Researcher: The target is an Arm DNA-binding domain-containing protein from Pseudomonadota: MLTNLALKALKPEPKPYKKSDGGGLFILVEANGSKLWRFTYRHKGKQKLLSGGRFPQVSLVEARAWREMMKHQLALGLDPSEERRKEAEATSVGEGSSFEDVAREWLEARMLS

The starting nanobody, numbered sequentially along its chain, is: QVQLQESGGGLVQAGGSLRLSCAASGRTYTLFSMGWFRQAPGKEREFVAAIKIYDDSTNYADSVKGRFTISRDNAKNTVYLQMNSLKPEDTAVYYCAASTRPNSYFRPNYWGQGTQVTVSS

Structure prediction before any mutation:
Amino acid sequence: MLTNLALKALKPEPKPYKKSDGGGLFILVEANGSKLWRFTYRHKGKQKLLSGGRFPQVSLVEARAWREMMKHQLALGLDPSEERRKEAEATSVGEGSSFEDVAREWLEARMLS
Amino acid sequence: QVQLQESGGGLVQAGGSLRLSCAASGRTYTLFSMGWFRQAPGKEREFVAAIKIYDDSTNYADSVKGRFTISRDNAKNTVYLQMNSLKPEDTAVYYCAASTRPNSYFRPNYWGQGTQVTVSS
């Protein structure tokens, strides 16, 4: 679907846009040039969205593995968004960008509904 | 949400070996990576090794490459650090660490309490 070459060639545009890798995984290209991994899925009839970090810090291979982990949680009957939210609240310190990622997910989820 | 318990630290002669273990419990299905950090007296905590749960790929600090090996037992959510050819400079408290996000093993969000490793000359 995506390749490393294609990912590197993506350029910012006036409006954010996305490119799919299939299976709910896509890269979001923001107007400022940030390339952000996202995973979207449905759970109990609701559309949900997770943040998976930034390209190229998170490689295409790592993002695909992350998608498979999220799908595994879904197969266990768990909601990956709720698991991450509970964890971020429980670990208020430590991971430098974790809180921002959770907050962005909440904002994006509201915009979709 | 995830608890990490280290074991296997102790006193060893230079050139010797030790094997550290770290068992994860709780919401272990949220873990993307596990690994080890260490902190010597008067120094900052530094990365030692990590293993990614999804494919067992590994990363090592340059100072331990070729001497230390990280591995895991996926059935028990346990990681191991085999430390060979130990040097006095390896003396530190070793912390198990875990992360729930991709490519964030340098910034784990769960820590163990640490286990002392002392290498005598």

Modeller: All structures and outcomes here come from computer prediction, not from experiment.

Researcher: Say we put Y29V in the binder's CDR1 and Y110K in CDR3. The starting design has no reliable pose, so neither tyrosine has known partners. Gain, loss, or no real change?

Modeller: A predicted loss, so the starting design remains the baseline. This candidate has no reliable pose either, and contacts cannot explain the drop.

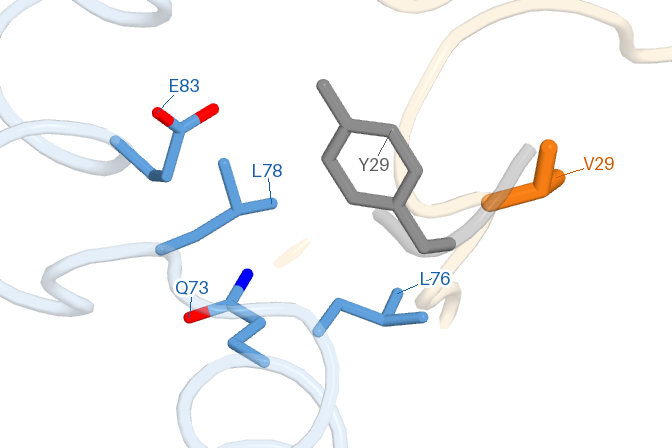
Y29V beside target Q73, L76, L78 and E83, with the old side chain gray, the new one orange and target residues blue. Throughout, dashed lines are the polar contacts of just the one model drawn; some don't hold up in repeat predictions, and the text doesn't count them.

Researcher: Do Y54H in CDR2 and R101E in CDR3, also without known partners, impair binding?

Modeller: No, predicted binding improves greatly, and this becomes the baseline. A credible pose appears, with H54 against target A65 and E101 in a salt bridge with target R84. Reversing the charge may remove repulsion between arginines, though neither swap is tested alone.

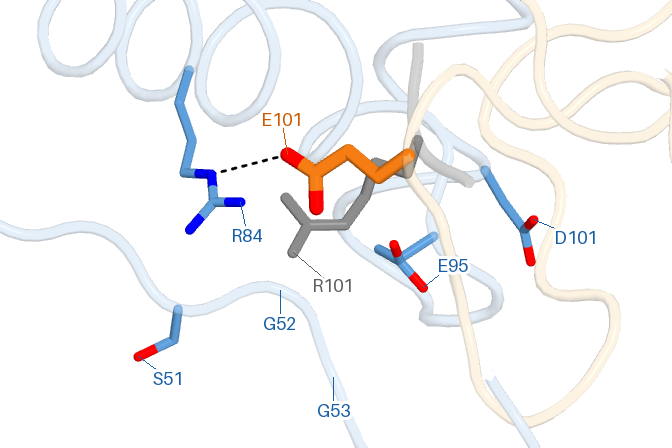
R101E with nearby target residues, including G52, R84 and E95.

Researcher: Next are L31V and K52I. L31 has no steady contact, while K52 packs and forms a salt bridge with target E62 and hydrogen-bonds to the target's Q57 backbone. Does the pair improve binding?

Modeller: Yes, in the prediction, and both swaps carry forward. V31 only grazes target M69, and I52 grazes E62 and A65. The binder shifts, giving up packing on M69 and H72 through its Y29 and T30. In exchange, its Q1 meets target A90, and its R27 bonds to the target's E83 backbone and pairs with E87. The new seating seems worth more than the lost salt bridge.

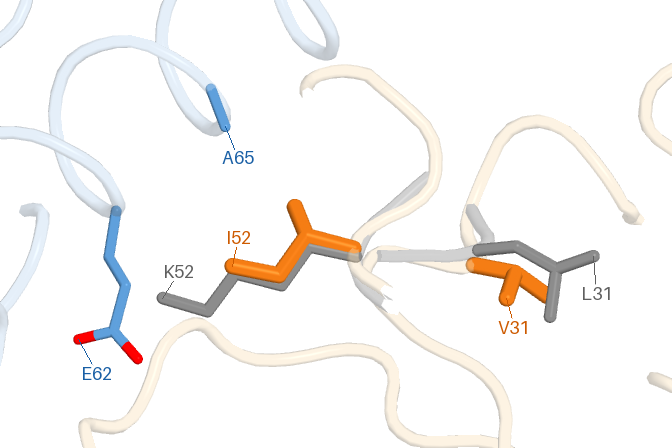
K52I and L31V with target E62 and A65.

Researcher: H54 now lies along target A65, E68, M69 and H72, and N103 brushes target Q57 and E62. What's the likely effect of H54F with N103S?

Modeller: Likely no real change, so the baseline stays. F54 covers the same four residues, and S103 brushes target Q57 and V58. One flat ring apparently substitutes for another on this helix.

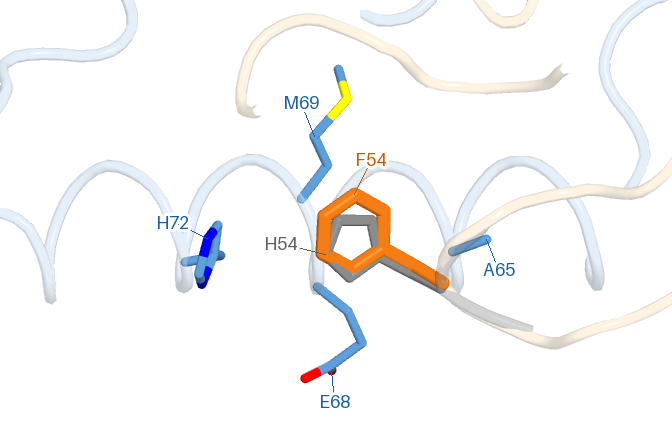
H54F with target A65, E68, M69 and H72.

Researcher: T30 lightly touches target M69, Q73 and E87, and P102 packs against target V58 and W66. Is T30V with P102R worth synthesizing for tighter binding?

Modeller: No, it probably binds far worse, and no reliable pose remains. I suspect the arginine, which puts a long, charged chain where compact proline meets a hydrophobic patch, but T30V could contribute.

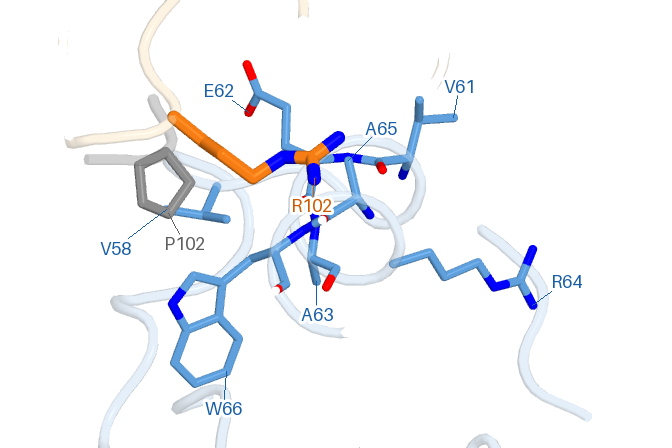
P102R with target V58, W66 and their neighbours.

Researcher: Say we make Y105I and Y110K. Y105 has no steady partner, while Y110 packs against target E87 and hydrogen-bonds to it. Gain, loss, or no real change?

Modeller: A large predicted loss. I105 finds no partner, though K110 forms a salt bridge with target E87 and a hydrogen bond to T91. Despite these and other new contacts, binder H54 loses target M69 and H72, and P102 loses target V58. Added charge pairs may not compensate for that packing. Both candidates with Y110K have fared worse, each with another swap present.

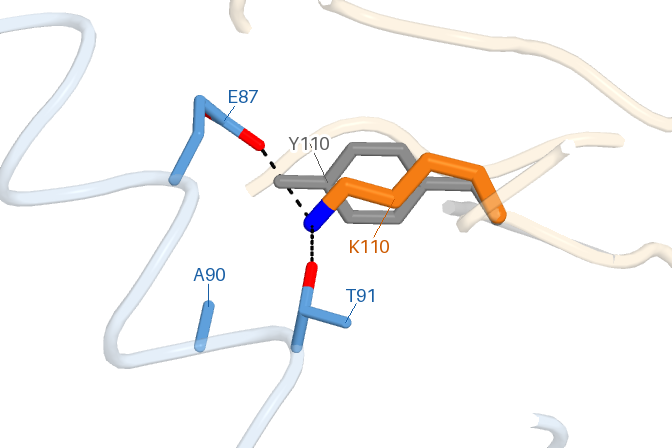
Y110K with target E87, A90 and T91.

Researcher: Do H54Y and N103G impair binding? H54 still covers target A65, E68, M69 and H72, and N103 skims target Q57 and E62.

Modeller: No, they improve predicted binding and give a new baseline. Y54, the original residue, keeps all four partners and adds a hydrogen bond to target H72, which phenylalanine could not supply. G103 skims target Q57, V58 and E62, and may let the loop settle more easily. Either swap could be responsible.

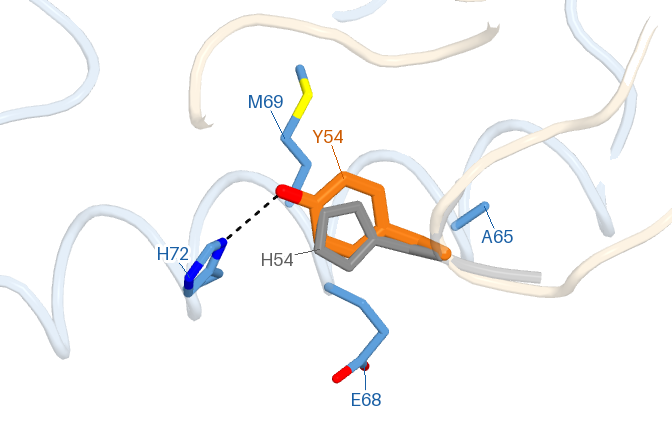
H54Y with target A65, E68, M69 and H72.

Researcher: Y29 packs on target Q73, L76, L78 and E83, hydrogen-bonding to E83 and, through its own backbone, to Q73. Y54 has that bond to H72. Does Y29R with Y54F improve binding?

Modeller: No, predicted binding is worse. R29 keeps the backbone bond and L78 and forms a salt bridge with E83, but packs less widely. F54 keeps its packing and loses the hydrogen bond. Both sites plausibly suit tyrosine's combination of ring and hydroxyl.

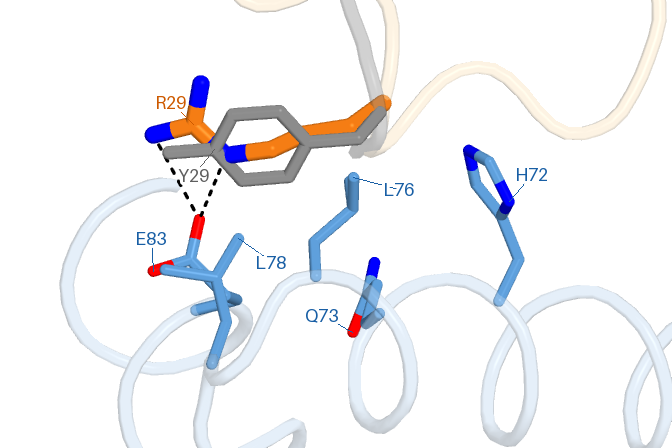
Y29R with target H72, Q73, L76, L78 and E83.

Researcher: F32 in CDR1 rests on target E62, A65, W66 and M69, and G103 lies just against target Q57, V58 and E62. What's the likely effect of F32R with G103K?

Modeller: Likely a large loss, with no dependable pose left. Arginine would bring charge into a mostly hydrophobic patch, and lysine could crowd the loop. I can't separate the two.

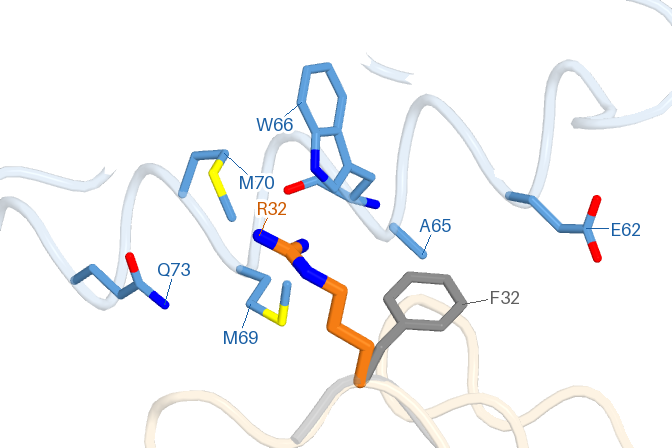
F32R with target E62, A65, W66, M69 and their neighbours.

Researcher: T30 only grazes target M69, Q73 and E87, and binder R107 sits near a like charge, target R104. Is T30R with R107P worth making?

Modeller: Probably not, as predicted binding looks unchanged. R30 packs on target E83, R84 and E87 and forms a salt bridge with E87, while P107 has no steady contact. One pairing of like charges disappears, but R30 creates another with R84, so the effects may cancel.

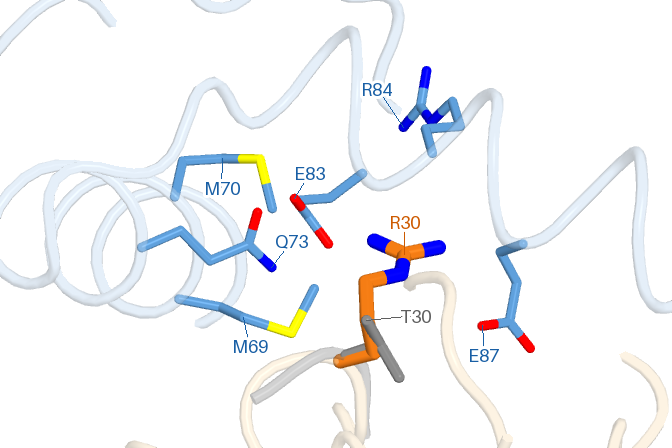
T30R with target residues including E83, R84 and E87.

Researcher: Say we combine Y54I and R107D, replacing the ring that spans target A65 to H72 and the arginine near target R104. Gain, loss, or no real change?

Modeller: A large predicted loss. I54 reaches only target A65 and E68, and D107 forms no steady pair with R104. The pose shifts, and binder Y29 loses its packing on target Q73 and L76. A short, branched side chain probably cannot span the helix as a ring does.

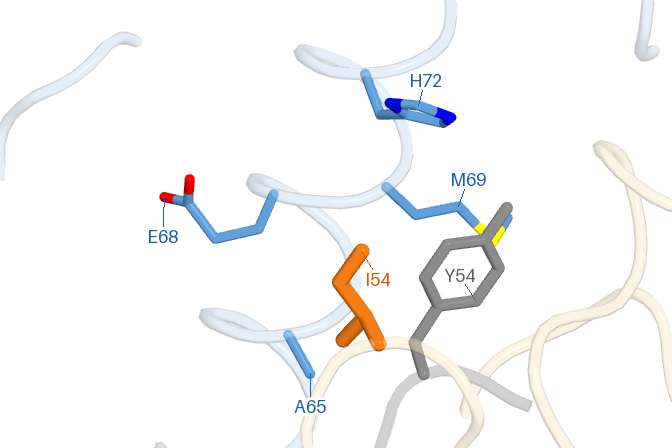
Y54I with target A65, E68, M69 and H72.

Researcher: N59 in CDR2 just reaches target S113, and P108 in CDR3 packs on target A103. Do N59S and P108V impair binding?

Modeller: No, predicted binding is left intact, and the baseline stays. S59 brushes target M111 and V108 brushes target R104. The pose moves and framework W111 loses target F99, which suggests this part of the interface has some give.

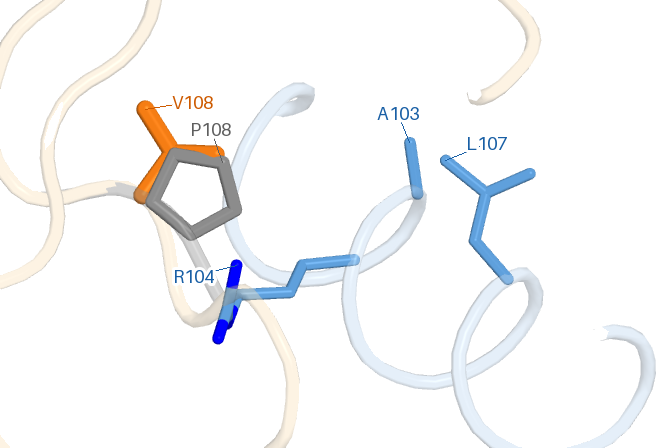
P108V with target A103, R104 and L107.

Researcher: R27 forms salt bridges with target E83 and E87 and bonds to the E83 backbone, while Y54 covers target A65, E68, M69 and H72. Does R27N with Y54L improve binding?

Modeller: No, it makes predicted binding far worse. N27 hardly reaches E87, and L54 keeps only E68 and M69. Binder T30 picks up a hydrogen bond to E87, but losing both a long positive side chain and a ring probably outweighs that. Their shares are unknown.

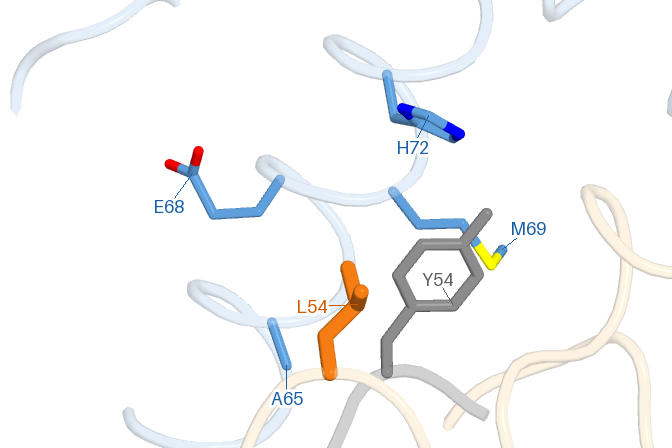
Y54L with target A65, E68, M69 and H72.

Researcher: What's the likely effect of F106I with P108V? Binder F106 skims target L107, and P108 rests on target A103.

Modeller: Likely no real change. I106 has no steady partner, V108 grazes target E100, and the backbone of binder G103 gains a hydrogen bond to target E62. With P108V now tolerated twice, that proline looks dispensable.

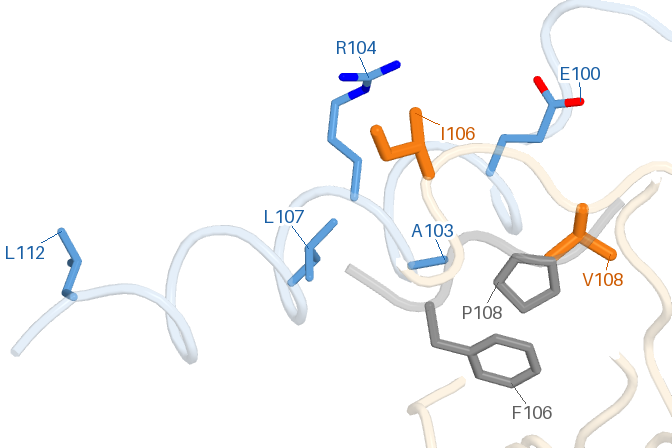
P108V and F106I with target residues including E100, A103 and L107.

Researcher: Binder Y105 lightly touches target L107 and R110, and binder R107 lies near target R104. Is Y105N with R107D worth synthesizing?

Modeller: Probably not, since predicted binding is about the same. Neither new residue makes steady contact, and the pose shifts, again parting binder W111 from target F99. Because R107D is tolerated here, Y54I is the likelier cause of their earlier joint loss.

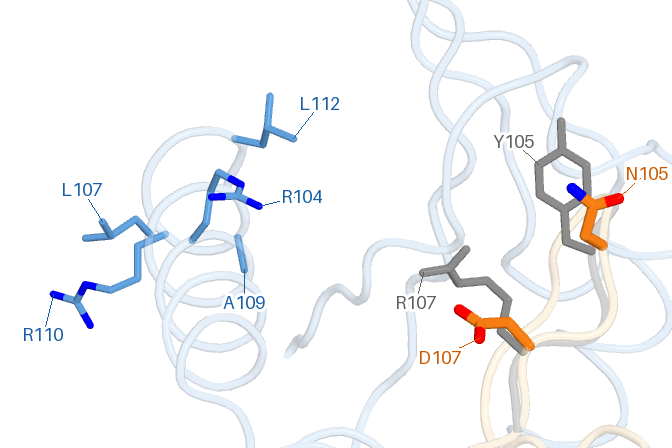
Y105N and R107D with target residues including R104, L107 and R110.

Researcher: Say we make I52K and Y105D. I52 grazes target E62 and A65, and Y105 grazes target L107 and R110. Gain, loss, or no real change?

Modeller: A large predicted loss. K52 restores the salt bridge with target E62, and D105 has no steady partner. The pose shifts, pulling binder P102 off target V58 and W111 off target F99. This fits the earlier gain when K52 was replaced, so lysine may favor a poorer seating, although the aspartate could also hurt.

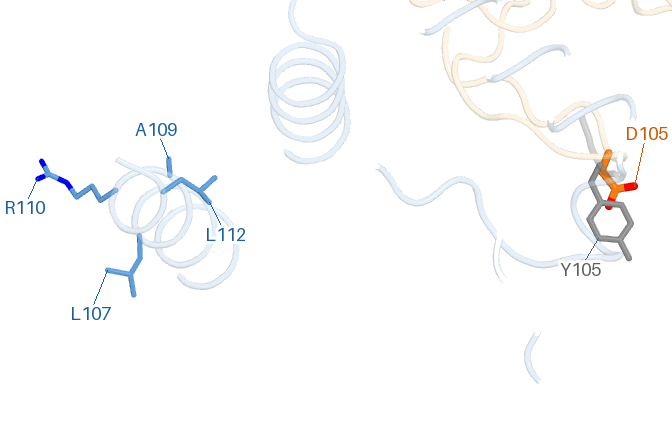
Y105D with target L107, A109, R110 and L112.

Researcher: Y29 covers target Q73, L76, L78 and E83, and F32 covers target E62, A65, W66 and M69. Do Y29A and F32I impair binding?

Modeller: Yes, predicted binding is heavily impaired. A29 retains only its backbone bond to Q73, and I32 only A65 and W66. Both are hydrophobic, so the likely problem is lost size and shape, at either site or both.

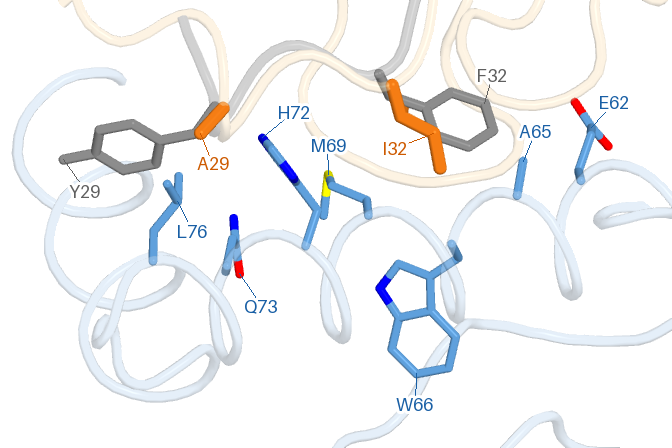
Y29A and F32I with target residues including A65, W66, M69, Q73 and L76.

Researcher: Which design comes out best, and what does this target want?

Modeller: The best is the baseline reached with H54Y and N103G, predicted to bind far better than the start. With Y54 restored, its net swaps are L31V, K52I, R101E and N103G: QVQLQESGGGLVQAGGSLRLSCAASGRTYTVFSMGWFRQAPGKEREFVAAIIIYDDSTNYADSVKGRFTISRDNAKNTVYLQMNSLKPEDTAVYYCAASTEPGSYFRPNYWGQGTQVTVSS

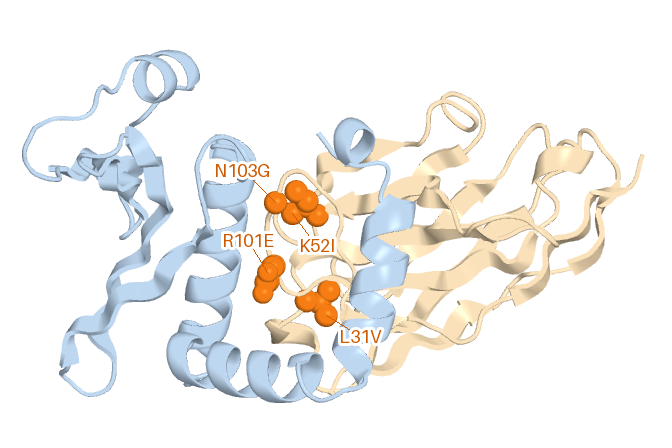
The final complex, target pale blue and binder pale orange, with side chains that differ from the start as orange spheres.

The predictions favor three binder rings along the target's helical surface from E62 to E83: tyrosine at 29, phenylalanine at 32 and tyrosine at 54, with both tyrosines adding hydrogen bonds. They also favor compact P102 against target V58 and W66, R27 facing target E83 and E87, and Y110 against E87. Binder S104 bonds to the target's Q57 backbone, and framework F37, E46, F47 and W111 pack on the target helix from F99 to L107, though none of these five is varied.

The preferred background has valine at binder position 31, isoleucine at 52, glutamate at 101 and glycine at 103, even though E101's salt bridge is absent from the final model. Positions 59 and 106 to 108 look tolerant. Since all swaps come in pairs, these individual preferences are inferences. The predictions argue against shrinking the three rings, putting long positive side chains at 32, 52, 102 or 103, or trading broad packing for a salt bridge.